Client: My target is UPF0102 protein CKL_1410 from Clostridium kluyveri: MHSFNKDIGSLGEDIAKNYLNQIGYTVLERNFRCKVGEIDIIGKDGDYICFIEVKSRYGKLYGNPCESVNYPKRLKIYKAANIYMLRKKLFKFNFRFDVIEIIFNTYNDVPSIKLIKDAFQI

My starting binder is a nanobody, numbered sequentially along its chain: QVQLVESGGGLVQPGGRLRLSCAASGFTFDNVSMQWYRQSPGTERELVAAIIWNGRVLDYGDSVKGRFTISRDNAKTTVYLEMNSLKPEDTATYYCSALANRRFYWGRGTQVTVSS

Computed backbone of the complex, before any changes:
């Protein structure tokens, strides 16, 4: 039996993708990896290329607030984003970093979704 | 403010060579990828070469591979383009670029003209 954390990680990414599409993002790529880092979801929101960190967890309605991405992680994401922008030749776009939190509960199948646009910078 | 200042362009004969320099300021150079692009009138800007923060070359344009070399000196916050075996089709305005903060930043460009 797979652990709940492993299951909710993959499920959370699927939910995040669907939610982002629903609110007007275009999802360009998932699970981008390079030597310097990785990015969960890459999307487009208007003139922005958005590098999106997905956080999945169980929680209560009054659970802990979404923890910020620590600096070492932010730098890895930033460097991976640099590689993506260059490889895809996206020189006419701005970019930003978003965080989306998927919060599952034990009562039903409807998670809470919190999207933080422009959640961090380097 | 981010500043990128290119130099080293000029008129050169076919088969000749030039070295372009780009002095950078206004950002943490060591964390940033740097690039050279070029553009001729009536064309889109095209990638010439890209180099990431640790000096690893990420890419060269197909038309310049083997003839051009990108390098960087992080202590001098400068990126270079060594251009050998120049051809008339290399005639263009060459732009230094940095992928910093939230966008690509561009220099004003330096003209390279290759003609007999």
């Amino acid at each position: 039996m797979h652990s709940f954390n492993k299951d909710i990680g993959s499920l959370g990414e699927d939910i995040a993708k669907n939610y982002l599409n629903q609110i007007g993002y275009t999802v360009l790529e998932r699970n981008f990896r390079c030597k310097v880092g990785e990015i969960d979801i890459i999307g487009k929101d208007g003139d922005y290329i958005c590098f999106i960190e997905v956080k999945s967890r169980y929680g209560k309605l009054y659970g802990n607030p979404c923890e910020s991405v620590n600096y070492p992680k932010r730098l890895k994401i930033y460097k991976a984003a640099n590689i993506y922008m260059l490889r895809k030749k996206l020189f006419k776009f701005n970019f930003r970093f978003d965080v989306i939190e998927i919060i599952f509960n034990t009562y039903n199948d409807v998670p809470s979704i919190k999207l933080i646009k422009d959640a961090f910078q380097i | 403010q981010v500043q990128l200042v290119e130099s080293g362009g000029g008129l050169v004969q076919p088969g000749g060579r030039l070295r372009l320099s780009c002095a950078a300021s206004g950002f943490t150079f060591d964390n940033v990828s740097m690039q050279w692009y070029r553009q001729s009138p009536g064309t889109e800007r095209e990638l010439v070469a890209a180099i990431i923060w640790n000096g690893r070359v990420l890419d060269y344009g197909d038309s310049v591979k083997g003839r051009f070399t990108i390098s960087r000196d992080n202590a001098k916050t400068t990126v270079y383009l060594e251009m050998n075996s120049l051809k008339p089709e290399d005639t263009a305005t060459y732009y230094c670029s940095a992928l910093a903060n939230r966008r690509f930043y561009w220099g004003r460009g330096t003209q390279v003209t290759v003609s007999s």

How does it sit?

Consultant: Every structure and binding outcome here is computed, not measured. Binder W53 and L58 in CDR2 lie against a target helix around I83. In CDR3, L99 and F104 meet target M85 and its neighbours, while R102 pairs with the strand at target F95. This design is our first baseline.

Client: Binder F104 packs against target M85, L86, L90 and F91. Would F104→D bind better or worse?

Consultant: Far worse, by prediction. No reliable pose emerges, probably because a small, charged aspartate suits this oily patch poorly.

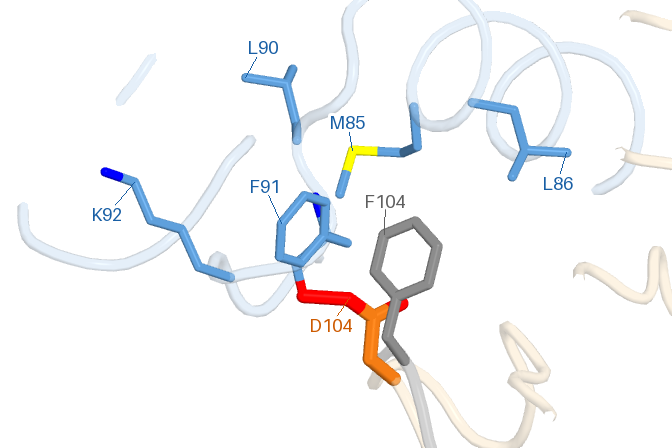
F104→D near target M85, L86, L90 and F91, with the old side chain gray, the new one orange and target residues blue. These views use one predicted model apiece and draw its polar contacts as dashes; the text goes by what most predictions agree on, which may be fewer bonds.

Client: Binder R102 has a backbone hydrogen bond with target F95 and a salt bridge to D118. Does R102→Q improve affinity?

Consultant: Yes, predicted affinity improves, making this the baseline. Glutamine loses the salt bridge but keeps the backbone pairing, adds a hydrogen bond to target F95's backbone and packs against F95 and F97. A neutral amide may fit this strand edge better.

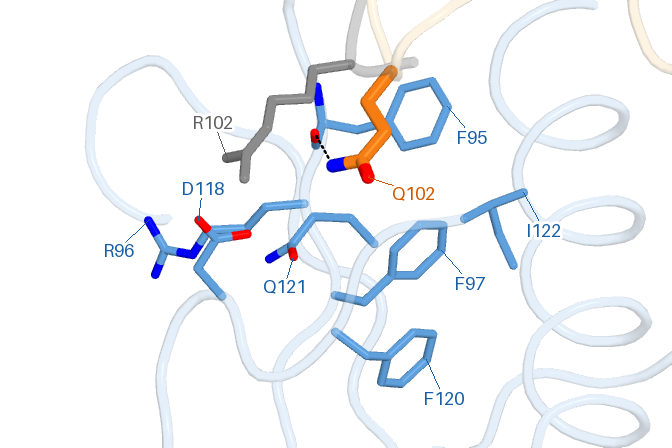
R102→Q near target F95, F97 and D118.

Client: Binder S33, in CDR1, now only grazes target N82 and L86, while Q102 holds the strand. Following S33→Y and Q102→L, how does binding compare?

Consultant: It is predicted to be worse. The pose shifts, with tyrosine bonding to target K79's backbone. Leucine packs against target Y78, M85, F95 and F97 but loses the strand hydrogen bonds. Either edit could be responsible.

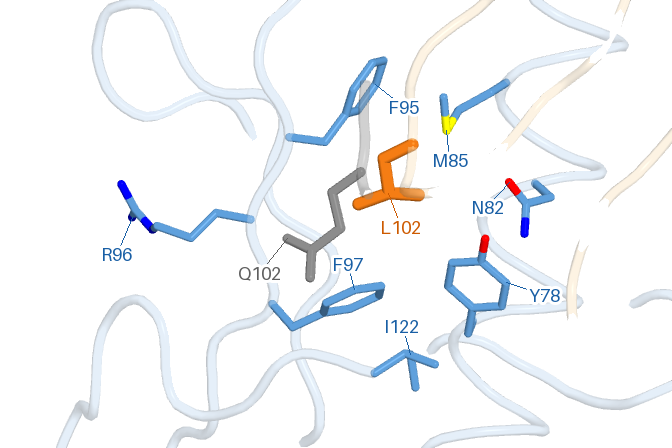
Q102→L near target Y78, M85, F95 and F97.

Client: Binder W53 rests on target K79 and N82, and L99 on target N82, L86 and F95. Is W53→F with L99→I a gain or a loss?

Consultant: A predicted loss. Isoleucine keeps the same partners, while phenylalanine retains only target K79. The missing contact may matter, but the edits aren't separated.

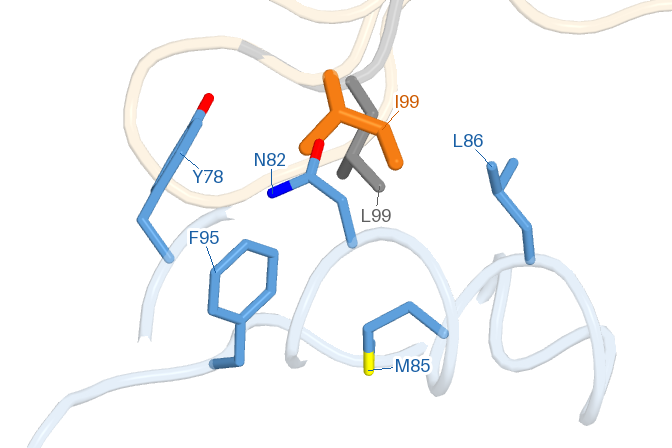
L99→I near target N82, L86 and F95.

Client: Would S33→T, at that light contact with target N82 and L86, bind better or worse?

Consultant: Worse, in the model. Threonine hydrogen-bonds to target N82, but the pose shifts, and binder W53, L58 and L99 each lose a contact. Those losses may outweigh the gains here.

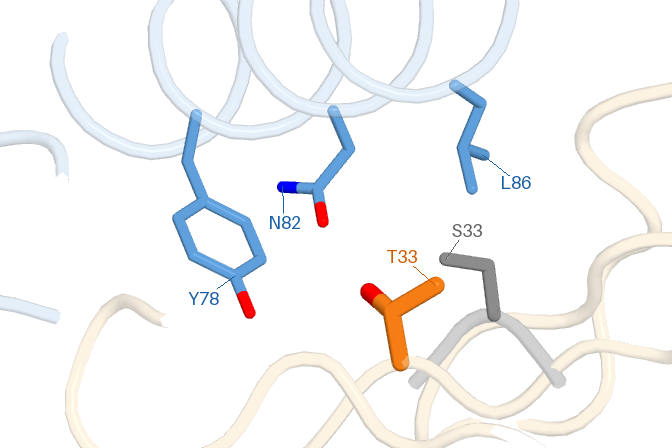
S33→T near target Y78, N82 and L86.

Client: Binder L58 packs against target I83 and L86. Does L58→S improve affinity?

Consultant: No, predicted affinity drops. Serine only brushes target L86 and is probably too small and polar to cover this hydrophobic surface.

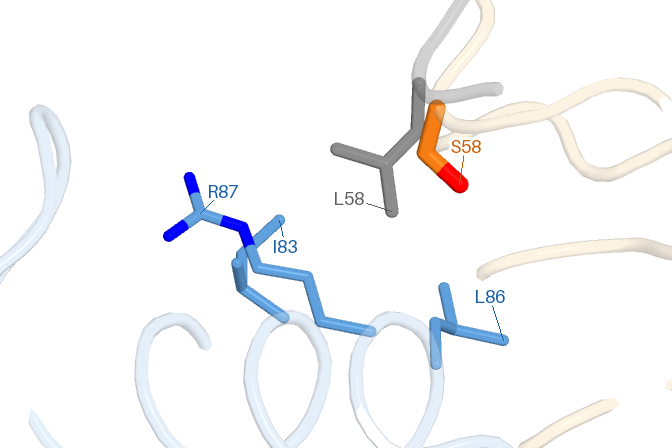
L58→S near target I83 and L86.

Client: Binder L99 meets target N82, L86 and F95, and F104 covers the oily patch. Following L99→I and F104→W, how does binding compare?

Consultant: The prediction is weaker binding. Both keep their partners and add hydrogen bonds, although binder W53 loses target N82. The contacts don't clearly explain the decline or single out either edit.

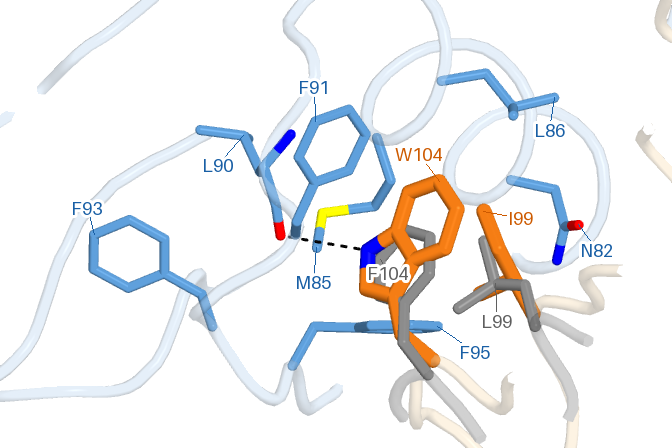
F104→W and L99→I near target N82, M85, L86, L90, F91 and F95.

Client: Is W53→Y, at the contact with target K79 and N82, a gain or a loss?

Consultant: A computed loss. Tyrosine keeps only target K79, suggesting that tryptophan's larger ring system spans this site better in the present pose.

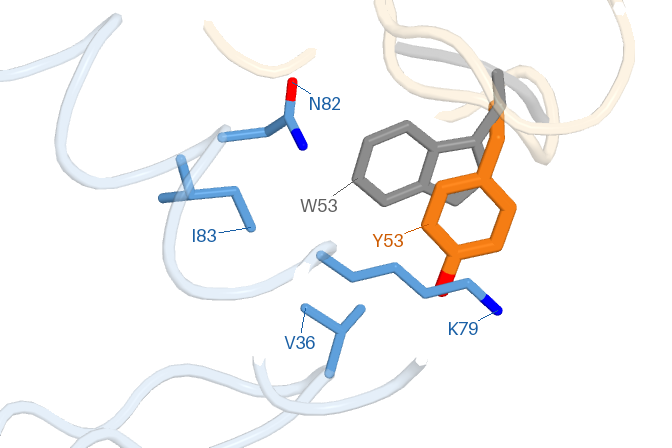
W53→Y near target K79, N82 and I83.

Client: Would W53→Q, at the same site, bind better or worse?

Consultant: Worse, by prediction. Glutamine also keeps target K79 and loses N82, perhaps again for lack of a broad packing surface.

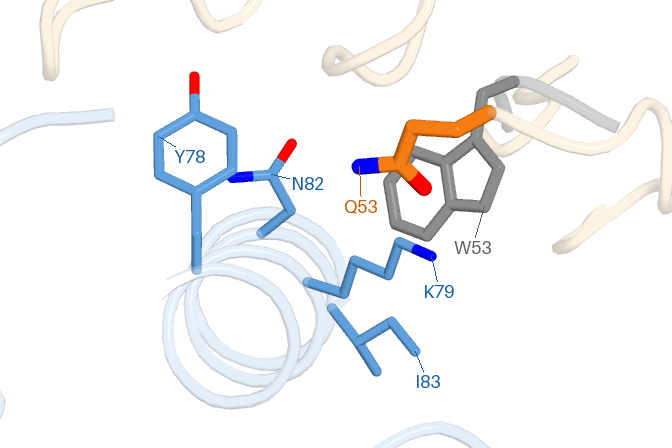
W53→Q near target Y78, K79 and N82.

Client: Binder I52, in CDR2, skims target I83, and F104 covers the oily patch. Does I52→Y with F104→L improve affinity?

Consultant: No, predicted affinity drops sharply. The model finds no trustworthy pose, so there are no contacts from which to apportion blame.

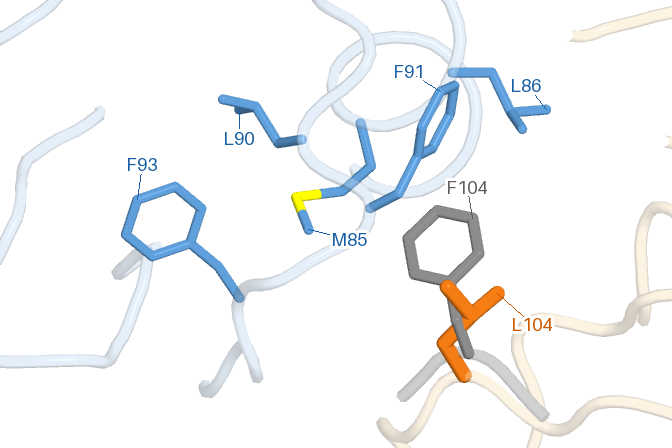
F104→L near target M85, L86, L90 and F91.

Client: Binder A100, in CDR3, hardly reaches target Y78. Following A100→S, how does binding compare?

Consultant: Predicted binding is comparable, so the baseline stays. Serine is just as peripheral, which probably leaves its hydroxyl little to do.

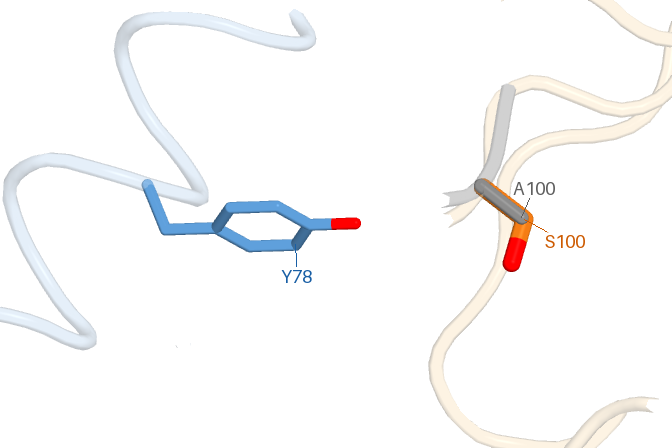
A100→S near target Y78.

Client: Is F104→L alone, against target M85, L86, L90 and F91, a gain or a loss?

Consultant: A large predicted loss. Leucine retains only target F91, and binder W106 loses its contact there. Hydrophobicity alone seems insufficient without the ring's reach. This edit could also account for the decline when paired with I52→Y.

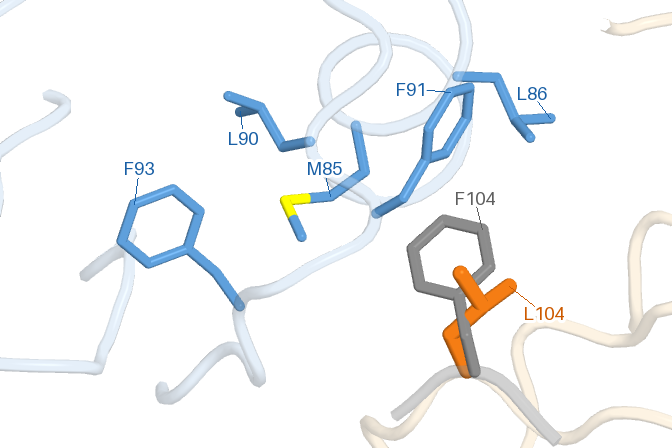
F104→L near target M85, L86, L90 and F91.

Client: Would L99→M, against target N82, L86 and F95, bind better or worse?

Consultant: Worse, in the model. Methionine adds target M85 and a backbone hydrogen bond to Y78, but binder F104 loses target L90. The longer chain may disturb its neighbour's fit.

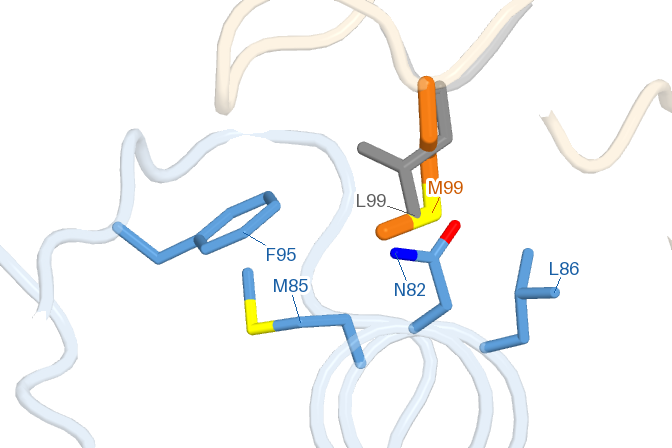
L99→M near target N82, M85, L86 and F95.

Client: Binder S33 grazes target N82 and L86, and R56, in CDR2, grazes target I83. Does S33→T with R56→E improve affinity?

Consultant: Yes, predicted affinity rises greatly, and both edits enter the baseline. Glutamate forms a salt bridge with target K79, and threonine hydrogen-bonds to target Y78 and N82. The pose shifts: binder W53 leaves target K79 and N82, while framework Y37 and E44 engage target L86 and K89, respectively.

Since S33→T alone scored worse, R56→E makes the difference in this pairing, probably by matching a lysine-rich surface. Whether it needs the threonine is untested.

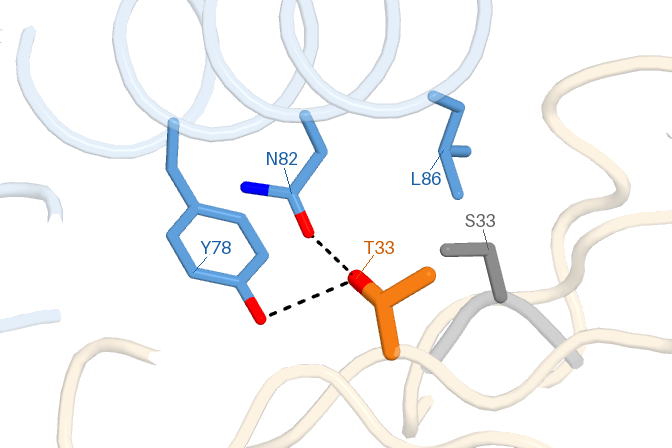
S33→T near target Y78, N82 and L86.

Client: Binder Q102 now pairs with target F95's backbone and hydrogen-bonds to D118. Following Q102→M, how does binding compare?

Consultant: It is predicted to be worse. Methionine packs against target M85, F95 and F97, but both hydrogen bonds go, and binder L99 loses target L86 and F95. As with leucine here, packing seems a poor exchange for strand pairing.

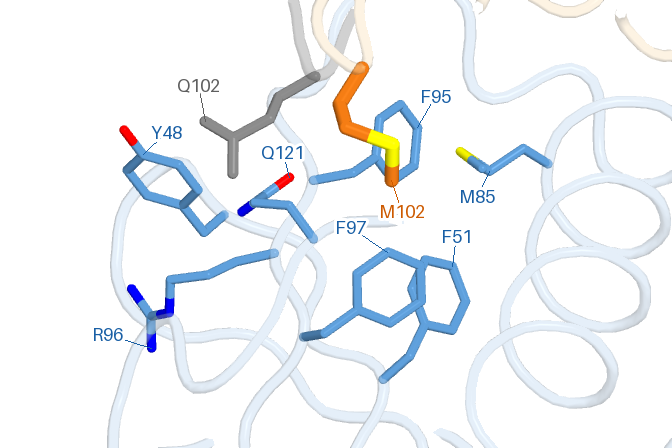
Q102→M near target M85, F95 and F97.

Client: Binder D59, in CDR2, forms a salt bridge with target R87. Is D59→N a gain or a loss?

Consultant: A predicted loss. Asparagine still hydrogen-bonds to target R87, and with so similar a shape, the missing charge is the likely cause.

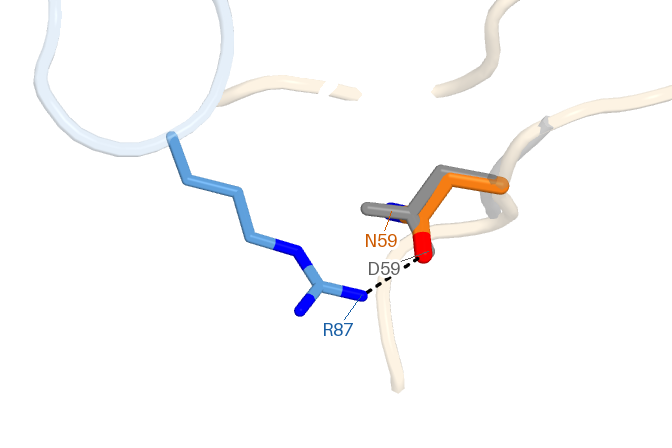
D59→N near target R87.

Client: Binder W53 now lies against target L75, Y78 and I122. Would W53→F bind better or worse?

Consultant: Better, by prediction, so it joins the baseline. Phenylalanine keeps all three partners. Binder I52 gains packing against target Y78, and Q102 a backbone hydrogen bond to target N94. The smaller ring may let its neighbours settle closer. The earlier substitutions at 53 faced different target residues, so their lesson need not carry over.

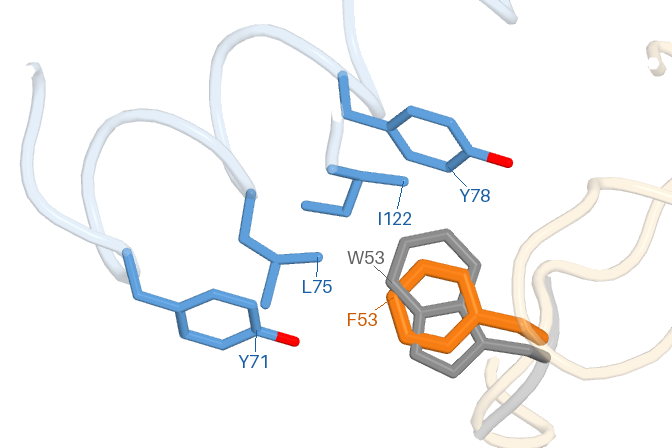
W53→F near target L75, Y78 and I122.

Client: Binder L58 now packs against target K79, N82 and I83. Does L58→R improve affinity?

Consultant: No, predicted affinity falls steeply, and the baseline stays. Arginine finds no stable contact, and binder T33 loses its hydrogen bonds to target Y78. It probably sacrifices leucine's packing while bringing positive charge toward target K79.

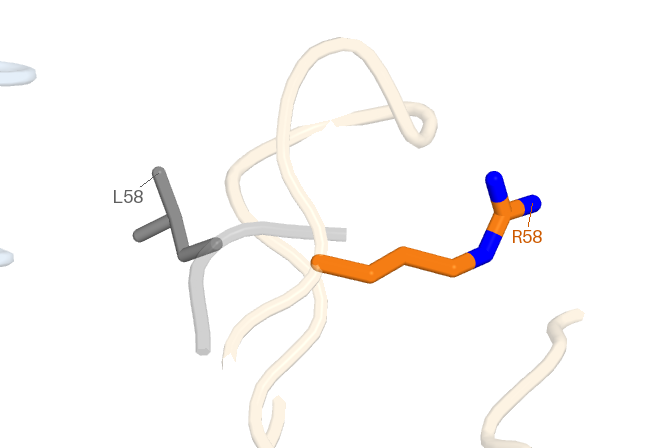
L58→R with the old binder laid onto the new pose, and no target residue close enough to be drawn.

Client: Which design is best overall?

Consultant: The one carrying S33→T, W53→F, R56→E and R102→Q. It has a confidently modelled interface and is predicted to bind far better than the starting design.

Its sequence is: QVQLVESGGGLVQPGGRLRLSCAASGFTFDNVTMQWYRQSPGTERELVAAIIFNGEVLDYGDSVKGRFTISRDNAKTTVYLEMNSLKPEDTATYYCSALANQRFYWGRGTQVTVSS

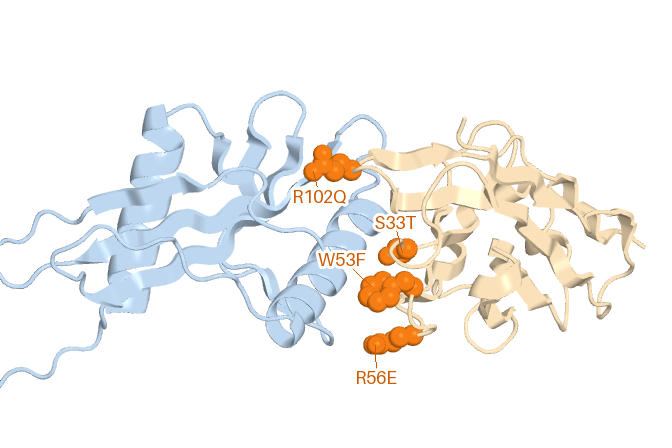
The final complex, with the target pale blue, the binder pale orange and side chains that differ from the start as orange spheres.

Client: What does this target want from a binder?

Consultant: The predictions favor well-fitted hydrophobic packing: phenylalanine at binder 104 against target M85, L86, L90 and F91, and leucines at 58 and 99 along the helix. In the final pose, they prefer phenylalanine at 53 against target L75, Y78 and I122.

Around that packing, they favor acidic residues at binder 56 and 59, facing target K79 and R87, and glutamine at 102 to pair with the strand at target F95. Threonine at 33 bonds to target Y78 and N82, though it is favored only alongside E56. The framework contributes too, with Y37, L47 and W106 covering target L86 and F91, and E44 meeting target K89.

They argue against shrinking or charging binder 104, putting serine or arginine at 58, neutralizing 59, and trading the hydrogen bonds at 102 for hydrophobic bulk.